Client: The target is N-alpha-acetyltransferase 80 from Heteroscleromorpha: MEIVRLRMRHDLRVETAQLLNSEWPRSLAARLINLEEGEGVLPCSLVLLHNDQEVVGHVRLHAVSGRSHAVLLESLLVSREWRGRGLGAKLMSAAEEYAVGLDFHTIHLSTHDKQDFYRHLGYEDGPPTSALRDCVARLNKKQQVEVLVSTHPSIIPPPPPPPPPPLPPSPTCTQRHTLTWMKKNL

The starting nanobody is: QVQLVESGGGLVQAGGSLRLSCAASRRLSDFFGMAWFRQAPGKEREFVAKIGNRGDFITYGDSVKGRFTISRDKGKNTVYLQMDSLKPEDTAVYYCAARSEFGVTTSHNGFDYWGQGTQVTVSS

Co-folded model of the target and the binder:
Amino acid sequence: MEIVRLRMRHDLRVETAQLLNSEWPRSLAARLINLEEGEGVLPCSLVLLHNDQEVVGHVRLHAVSGRSHAVLLESLLVSREWRGRGLGAKLMSAAEEYAVGLDFHTIHLSTHDKQDFYRHLGYEDGPPTSALRDCVARLNKKQQVEVLVSTHPSIIPPPPPPPPPPLPPSPTCTQRHTLTWMKKNL
Amino acid sequence: QVQLVESGGGLVQAGGSLRLSCAASRRLSDFFGMAWFRQAPGKEREFVAKIGNRGDFITYGDSVKGRFTISRDKGKNTVYLQMDSLKPEDTAVYYCAARSEFGVTTSHNGFDYWGQGTQVTVSS
């Protein structure tokens, strides 16, 4: 089995969207838009492949607002038929290798019910952490995107700015008090 | 142009040791990983070891685990393979390989730069 960046396998975007929808349903069109990646190192989706063609797992890394050496890990998923084989741990190891290779120092994540899985991998309790998209929506999207892009200038033209979401009523960044926030220093 | 040059091969008695070197023409941080493969006559190329571009994330092939150690020099563009407790079955041409794109694989198809190889012969 191999783990590759989804950006390098555009032919697998639909299958990856279908895998994610099996756990977190969304319209296929919305999912495909969310899986688009610019020229940058983040956001980054990593996919686990069986026989170079079957997408059996996914994990995604995002930039963290205001922190140039940290990433937020989300959407760790292994296909149901492939679970119980340590493939989640392999995906986590690949995400850590990607982050280290690009000089990131910390991975953040949150979880409802998988705390023991992440602790076994060396994660510990940590503070709530916002992805850049959440900070850009709260404060000023252009300023947060520009700051983050300038701390990693070697790789990417800036992404186009997204439309502003109605974030003031949404508690998404700081109101997940039922979640356990975790981190690992790399 | 990327060039990888292996050295340190030779003839050694069973139970002996060798250290292979792979000199790269570019900084190791320009790659997403380096590896050693080997090929015995009449066999397919076999994964030996890999190392990440920061010196972490090391993997060994099952047949060499515990006997071989992959490492890199901090200040040089060089990856090493320390081979201890050598067996006649370790006789092969040893190849250095590198990846330009991120990926996690032990398949030789996942590596896009290759050296010319260095012969290791282990006599009984």

Consultant: Every structure and outcome here is computed rather than measured.

Client: True or false: the nanobody with Asp56→Arg, Glu101→Asp, Phe102→Tyr and Gly103→Tyr is predicted to bind less tightly than the start.

Consultant: True, far less tightly. In CDR3, Phe102 rests against target Leu46, Ala94, Glu97 and Tyr98, whereas tyrosine keeps only Tyr98. Binder position 101 loses target Met8, the new Tyr103 meets target Val4 and Met8, and the pose shifts. The blame can't be divided, and the start remains the working design.

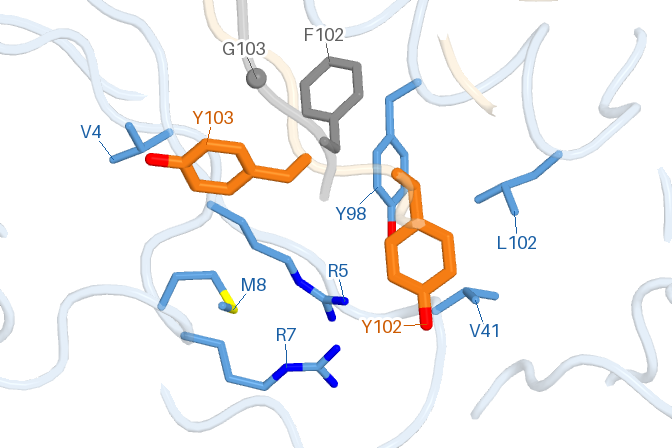
Phe102→Tyr and Gly103→Tyr, with old side chains gray, new ones orange and target residues, including Val4, Met8 and Tyr98, blue. Throughout, dashed lines are the polar contacts of just the one model drawn; some don't hold up in repeat predictions, and the text doesn't count them.

Client: Assuming the Gly52→Asn variant were built, would it beat the working design?

Consultant: Probably not; it is predicted to fall far short. This CDR2 glycine only grazes target Glu97. Asparagine may crowd the spot in this background, but the variant has no reliable pose to confirm that.

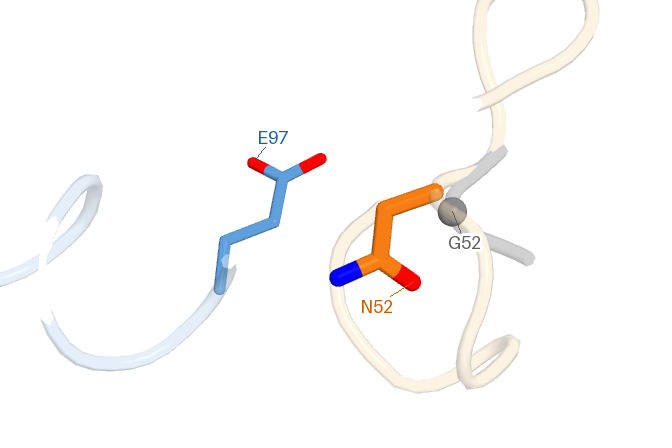
Gly52→Asn laid onto the earlier design's pose, beside target Glu97.

Client: What's the likely effect of Phe102→Arg?

Consultant: Likely a large loss in binding. The variant can't be placed with confidence. A flexible, charged side chain presumably suits the largely nonpolar patch around target Leu46, Ala94 and Tyr98 less than a phenyl ring does.

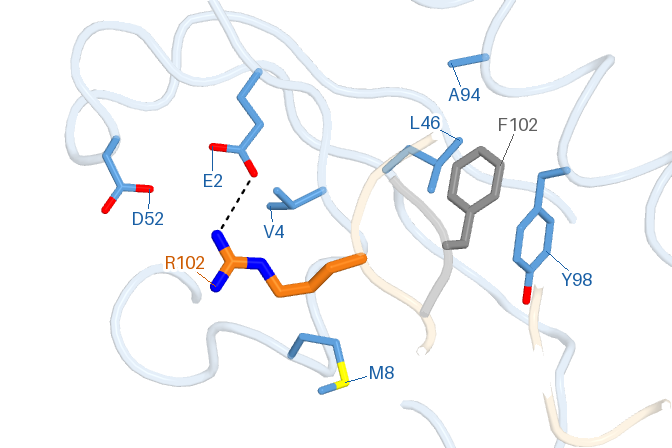
Phe102→Arg with target residues including Leu46, Ala94 and Tyr98.

Client: True or false: Asn109→Glu weakens predicted binding.

Consultant: False; predicted binding tightens, and this becomes the working design. Neither residue at this CDR3 position steadily touches the target, and binder Thr105 loses its hydrogen bond to target Glu2, so the contacts don't explain the gain.

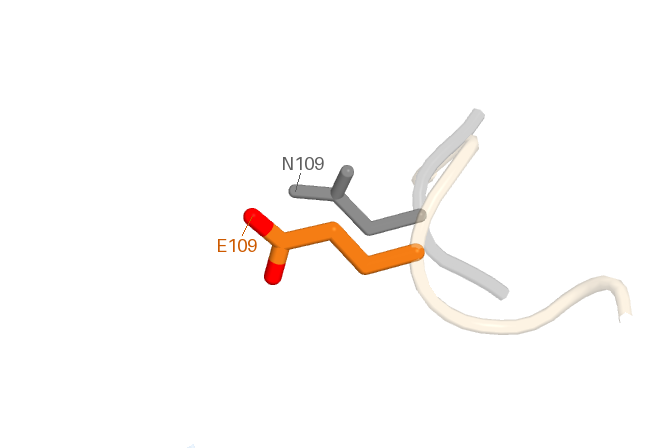
Asn109→Glu, with no target residue close enough to draw.

Client: Would a Glu101→Val variant beat the new working design?

Consultant: Probably not; expect much weaker binding. Binder Glu101 lies against target Met8, and with valine no dependable pose emerges. Valine's short, branched side chain may reach less well or distort the loop.

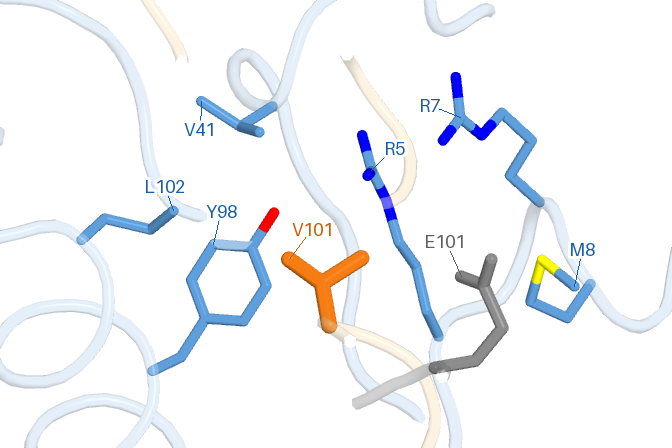
Glu101→Val with target residues including Arg5, Arg7 and Met8.

Client: What should I expect from Lys50→Thr, Asp56→Asn, Gly103→Ser and Thr105→Ile?

Consultant: A large predicted loss. Binder Lys50, in CDR2, forms a salt bridge with target Glu97 that threonine cannot. Binder Arg99 picks up that partner and Ile105 adds contact with target Val4, but these apparently don't offset the group's cost.

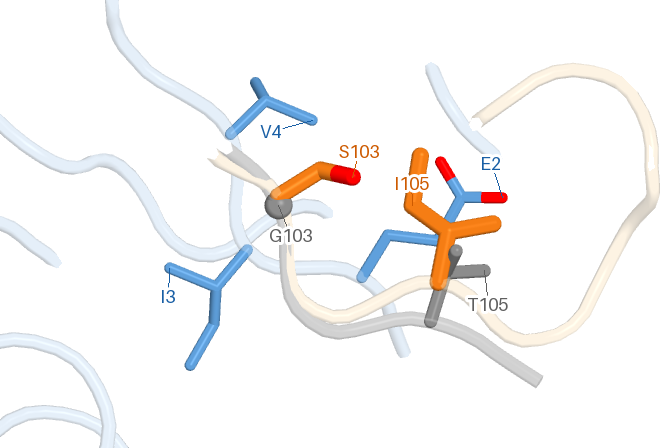
Thr105→Ile and Gly103→Ser with target Glu2, Ile3 and Val4.

Client: True or false: Gly52→Pro, Arg54→Val, Glu101→Gln and Phe102→Tyr together lower predicted affinity.

Consultant: True, by a wide margin. The substitutions affect both CDR3 and CDR2, where Arg54 leans on target Val100 and Gly101. With four changes and no trustworthy pose, the cause stays open.

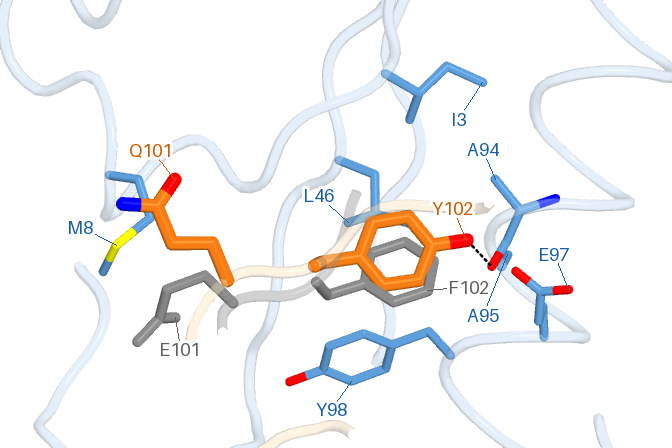
Phe102→Tyr and Glu101→Gln with target residues including Met8, Leu46 and Tyr98.

Client: If Phe57→Met were built, would it outdo the working design?

Consultant: Probably not; modelled binding is far weaker. This CDR2 ring covers Glu96, Glu97 and Val100 on a target helix. Methionine yields no convincing pose, suggesting that a broad, rigid face matters beyond being hydrophobic.

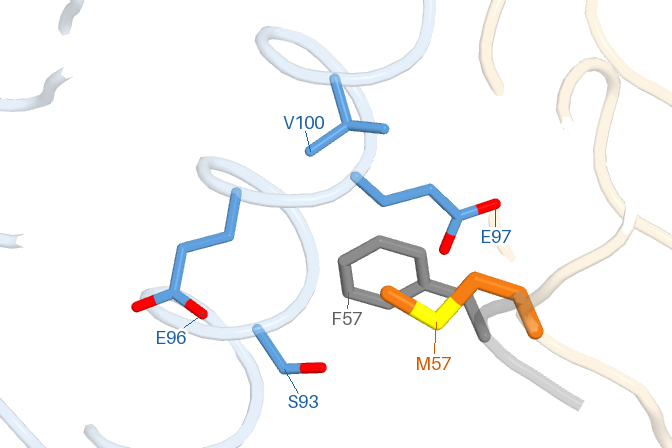
Phe57→Met with target Ser93, Glu96, Glu97 and Val100.

Client: What's the likely effect of Arg54→Lys, Asp56→Ser, Gly103→Arg and Ser107→Arg?

Consultant: Likely a gain in binding, and all four join the working design. Binder Lys54 keeps the old contacts and adds a salt bridge to target Asp103. Binder Arg107 pairs with target Glu2, where serine had no steady contact, and binder Arg103 settles against target Val4. Elsewhere in the binder, Thr105 regains its hydrogen bond, and Arg99 replaces Lys50 as the partner of target Glu97. Added positive charge plausibly suits this acidic surface, though no substitution is isolated.

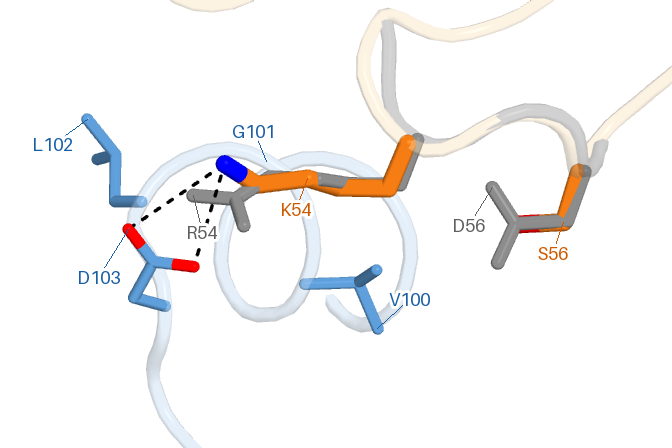
Arg54→Lys and Asp56→Ser with target Val100, Gly101, Leu102 and Asp103.

Client: True or false: a variant with Gly52→Lys, Lys54→Tyr, Phe102→Met and Arg103→Ile is expected to bind less tightly.

Consultant: True, much less tightly. It gives up the lysine that pairs with target Asp103 and the ring beside target Leu46. Either could matter, but the pose is too uncertain to tell.

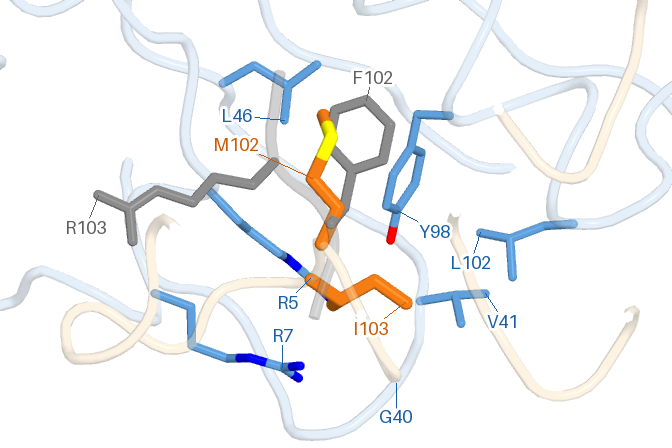
Phe102→Met and Arg103→Ile laid onto the earlier design's pose, with target residues including Leu46 and Tyr98.

Client: Would combining Phe32→Ser, Phe57→Ile, Glu101→Tyr and Arg103→Lys beat the working design?

Consultant: Probably not; it is predicted to trail far behind. Phe32, in CDR1, touches target Tyr98 and Leu102, and binder Phe57 covers the helix. Removing both rings may cost buried surface, though there is no reliable pose to inspect.

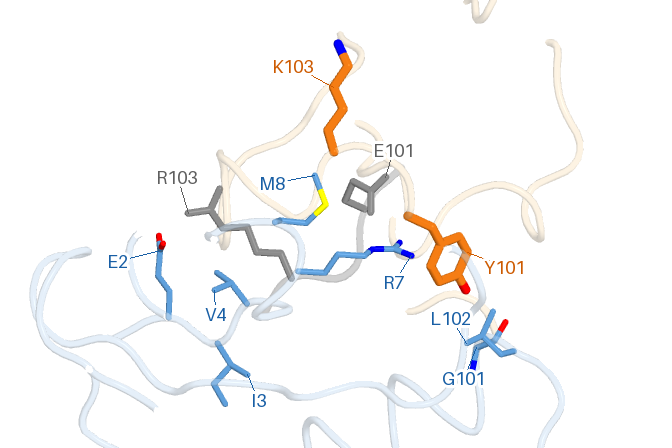
Glu101→Tyr and Arg103→Lys laid onto the earlier design's pose, with target residues including Val4 and Met8.

Client: What's likely with Phe32→Pro, Gly52→Asn, Arg99→Leu and His108→Pro?

Consultant: A predicted gain, making this the working design. Binder Asn52 now sits against target Glu97, while Pro32, Leu99 and Pro108 make no lasting target contact. The binder loses Phe32's packing, Arg99's salt bridge and Phe102's contact with target Ala94, so the contacts hardly explain the improvement. Since Gly52→Asn alone fares badly in the starting design, its effect seems to depend on the surrounding sequence.

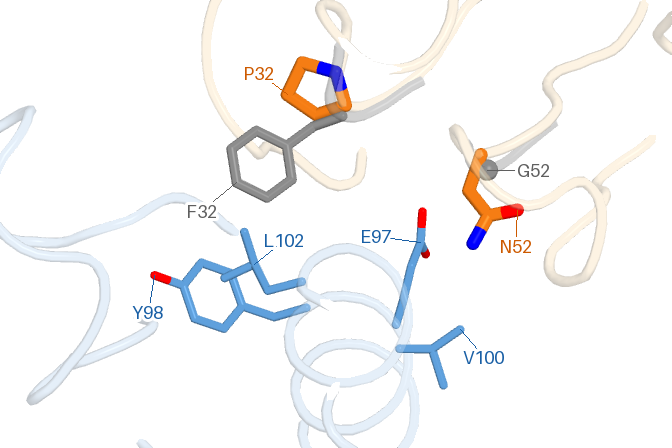
Phe32→Pro and Gly52→Asn with target Glu97, Tyr98, Val100 and Leu102.

Client: True or false: Phe102→Tyr alone loosens predicted binding.

Consultant: True, it does. Tyrosine keeps the ring's contacts and adds hydrogen bonds to target Glu97 and the backbone of target Ala94. However, binder Arg103 loses a salt bridge to target Glu2, and binder Val104 leaves Ala94. Accommodating the hydroxyl, and stripping water from it, may cost more than the new bonds return.

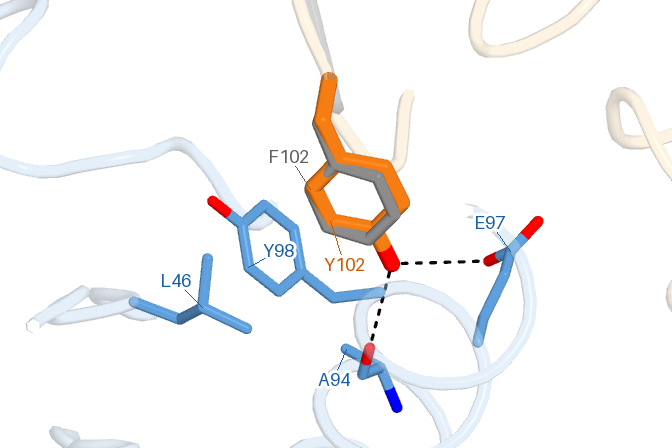
Phe102→Tyr with target Leu46, Ala94, Glu97 and Tyr98.

Client: Assuming a variant carried Asn53→Gly, Lys54→His, Phe57→Ser and Arg107→Leu, would it come out ahead?

Consultant: Probably not; computed binding drops sharply. The salt bridges from binder Lys54 and Arg107 disappear, and Gly53 lets go of target Gly101, although His54 takes over the hydrogen bond to that backbone. Binder Ser57 hydrogen-bonds to target Glu97 but no longer covers Glu96 or Val100.

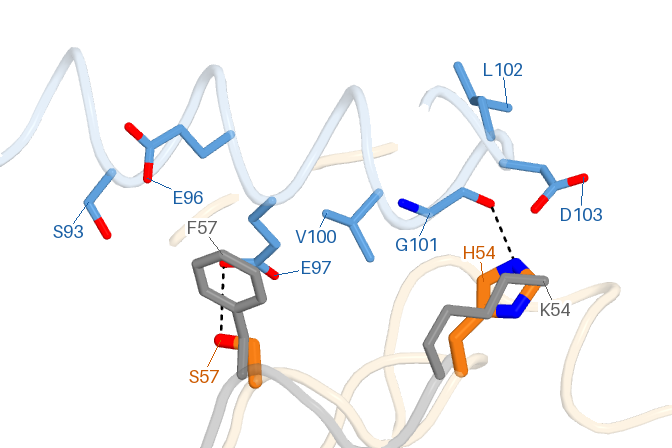
Lys54→His and Phe57→Ser with target residues including Glu97, Gly101 and Asp103.

Client: What's the likely effect of Arg107→Leu by itself?

Consultant: Likely no real change, so the working design keeps arginine. Leucine still rests on target Glu2, and the salt bridge appears dispensable. That points to the CDR2 substitutions as the source of the previous variant's loss.

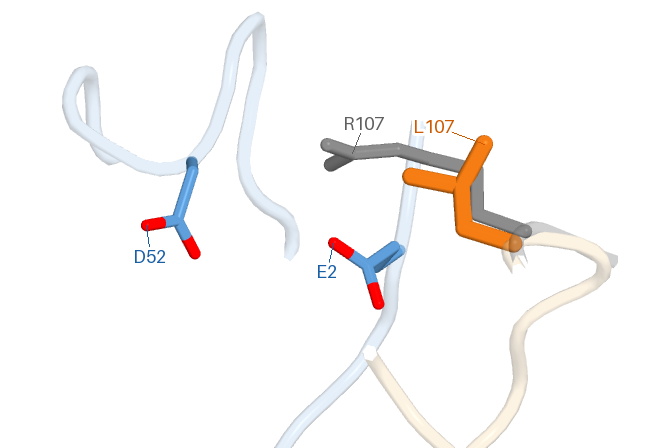
Arg107→Leu with target Glu2 and Asp52.

Client: True or false: the Phe102→Ile variant has weaker modelled binding.

Consultant: True, far weaker, and its placement is uncertain. Isoleucine is hydrophobic, but its branched shape probably can't reproduce a flat ring's fit against target Leu46, Glu97 and Tyr98.

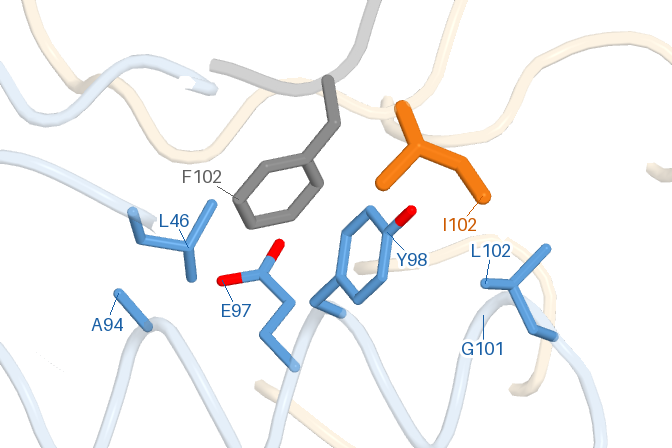
Phe102→Ile with target residues including Leu46, Glu97 and Tyr98.

Client: Would a variant with Leu28→Thr, Gly33→Ser, Arg107→Ser and Glu109→Arg beat the working design?

Consultant: Probably not; they are predicted to be about even, so the working design stays. Binder positions 28, 33 and 109 have no steady target contact before or after. Ser107 only brushes target Glu2, again suggesting that this salt bridge is optional.

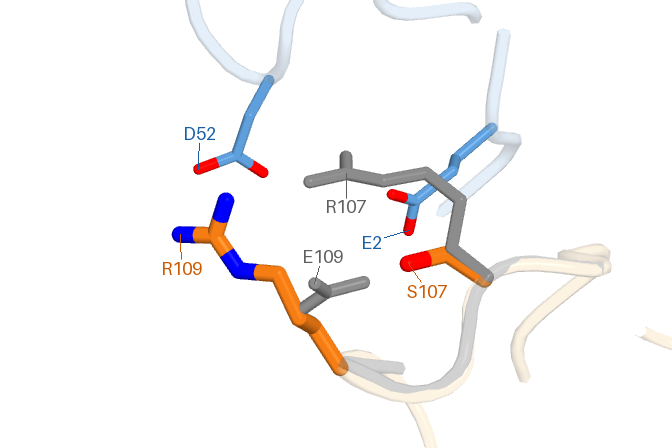
Arg107→Ser and Glu109→Arg with target Glu2 and Asp52.

Client: Which design is best overall?

Consultant: The one carrying Phe32→Pro, Gly52→Asn, Arg54→Lys, Asp56→Ser, Arg99→Leu, Gly103→Arg, Ser107→Arg, His108→Pro and Asn109→Glu. It has a confidently modelled interface and far better predicted binding than the start. Its sequence is: QVQLVESGGGLVQAGGSLRLSCAASRRLSDFPGMAWFRQAPGKEREFVAKINNKGSFITYGDSVKGRFTISRDKGKNTVYLQMDSLKPEDTAVYYCAALSEFRVTTRPEGFDYWGQGTQVTVSS

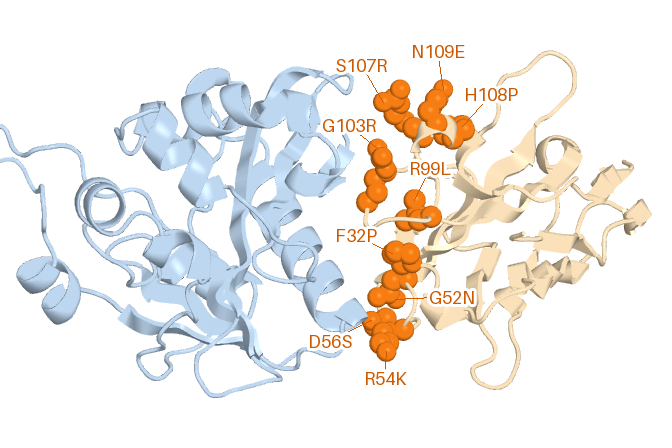
The whole final complex, with the target pale blue, the binder pale orange and side chains that differ from the start as orange spheres.

Client: What does this target want from a binder?

Consultant: The predictions favor two phenyl rings: binder Phe102 against target Leu46, Glu97 and Tyr98, and binder Phe57 across target Glu96, Glu97 and Val100. They also favor keeping binder Glu101 beside target Met8. Binder Val104 makes a backbone-to-backbone hydrogen bond with target Ile3, though no variant tests that position.

Around this core, the favored design offers polar and positive side chains. Its Asn52 meets target Glu97, and its Asn53 hydrogen-bonds to the backbone of target Gly101. Its Lys50, Lys54 and Arg103 pair with target Glu97, Asp103 and Glu2, respectively. Support for these comes from grouped substitutions, while binder position 107 can do without its charge.

The predictions argue against valine at binder position 101 and against trading either ring for a nonaromatic side chain. At position 102 they disfavor even tyrosine, despite its extra hydrogen bonds.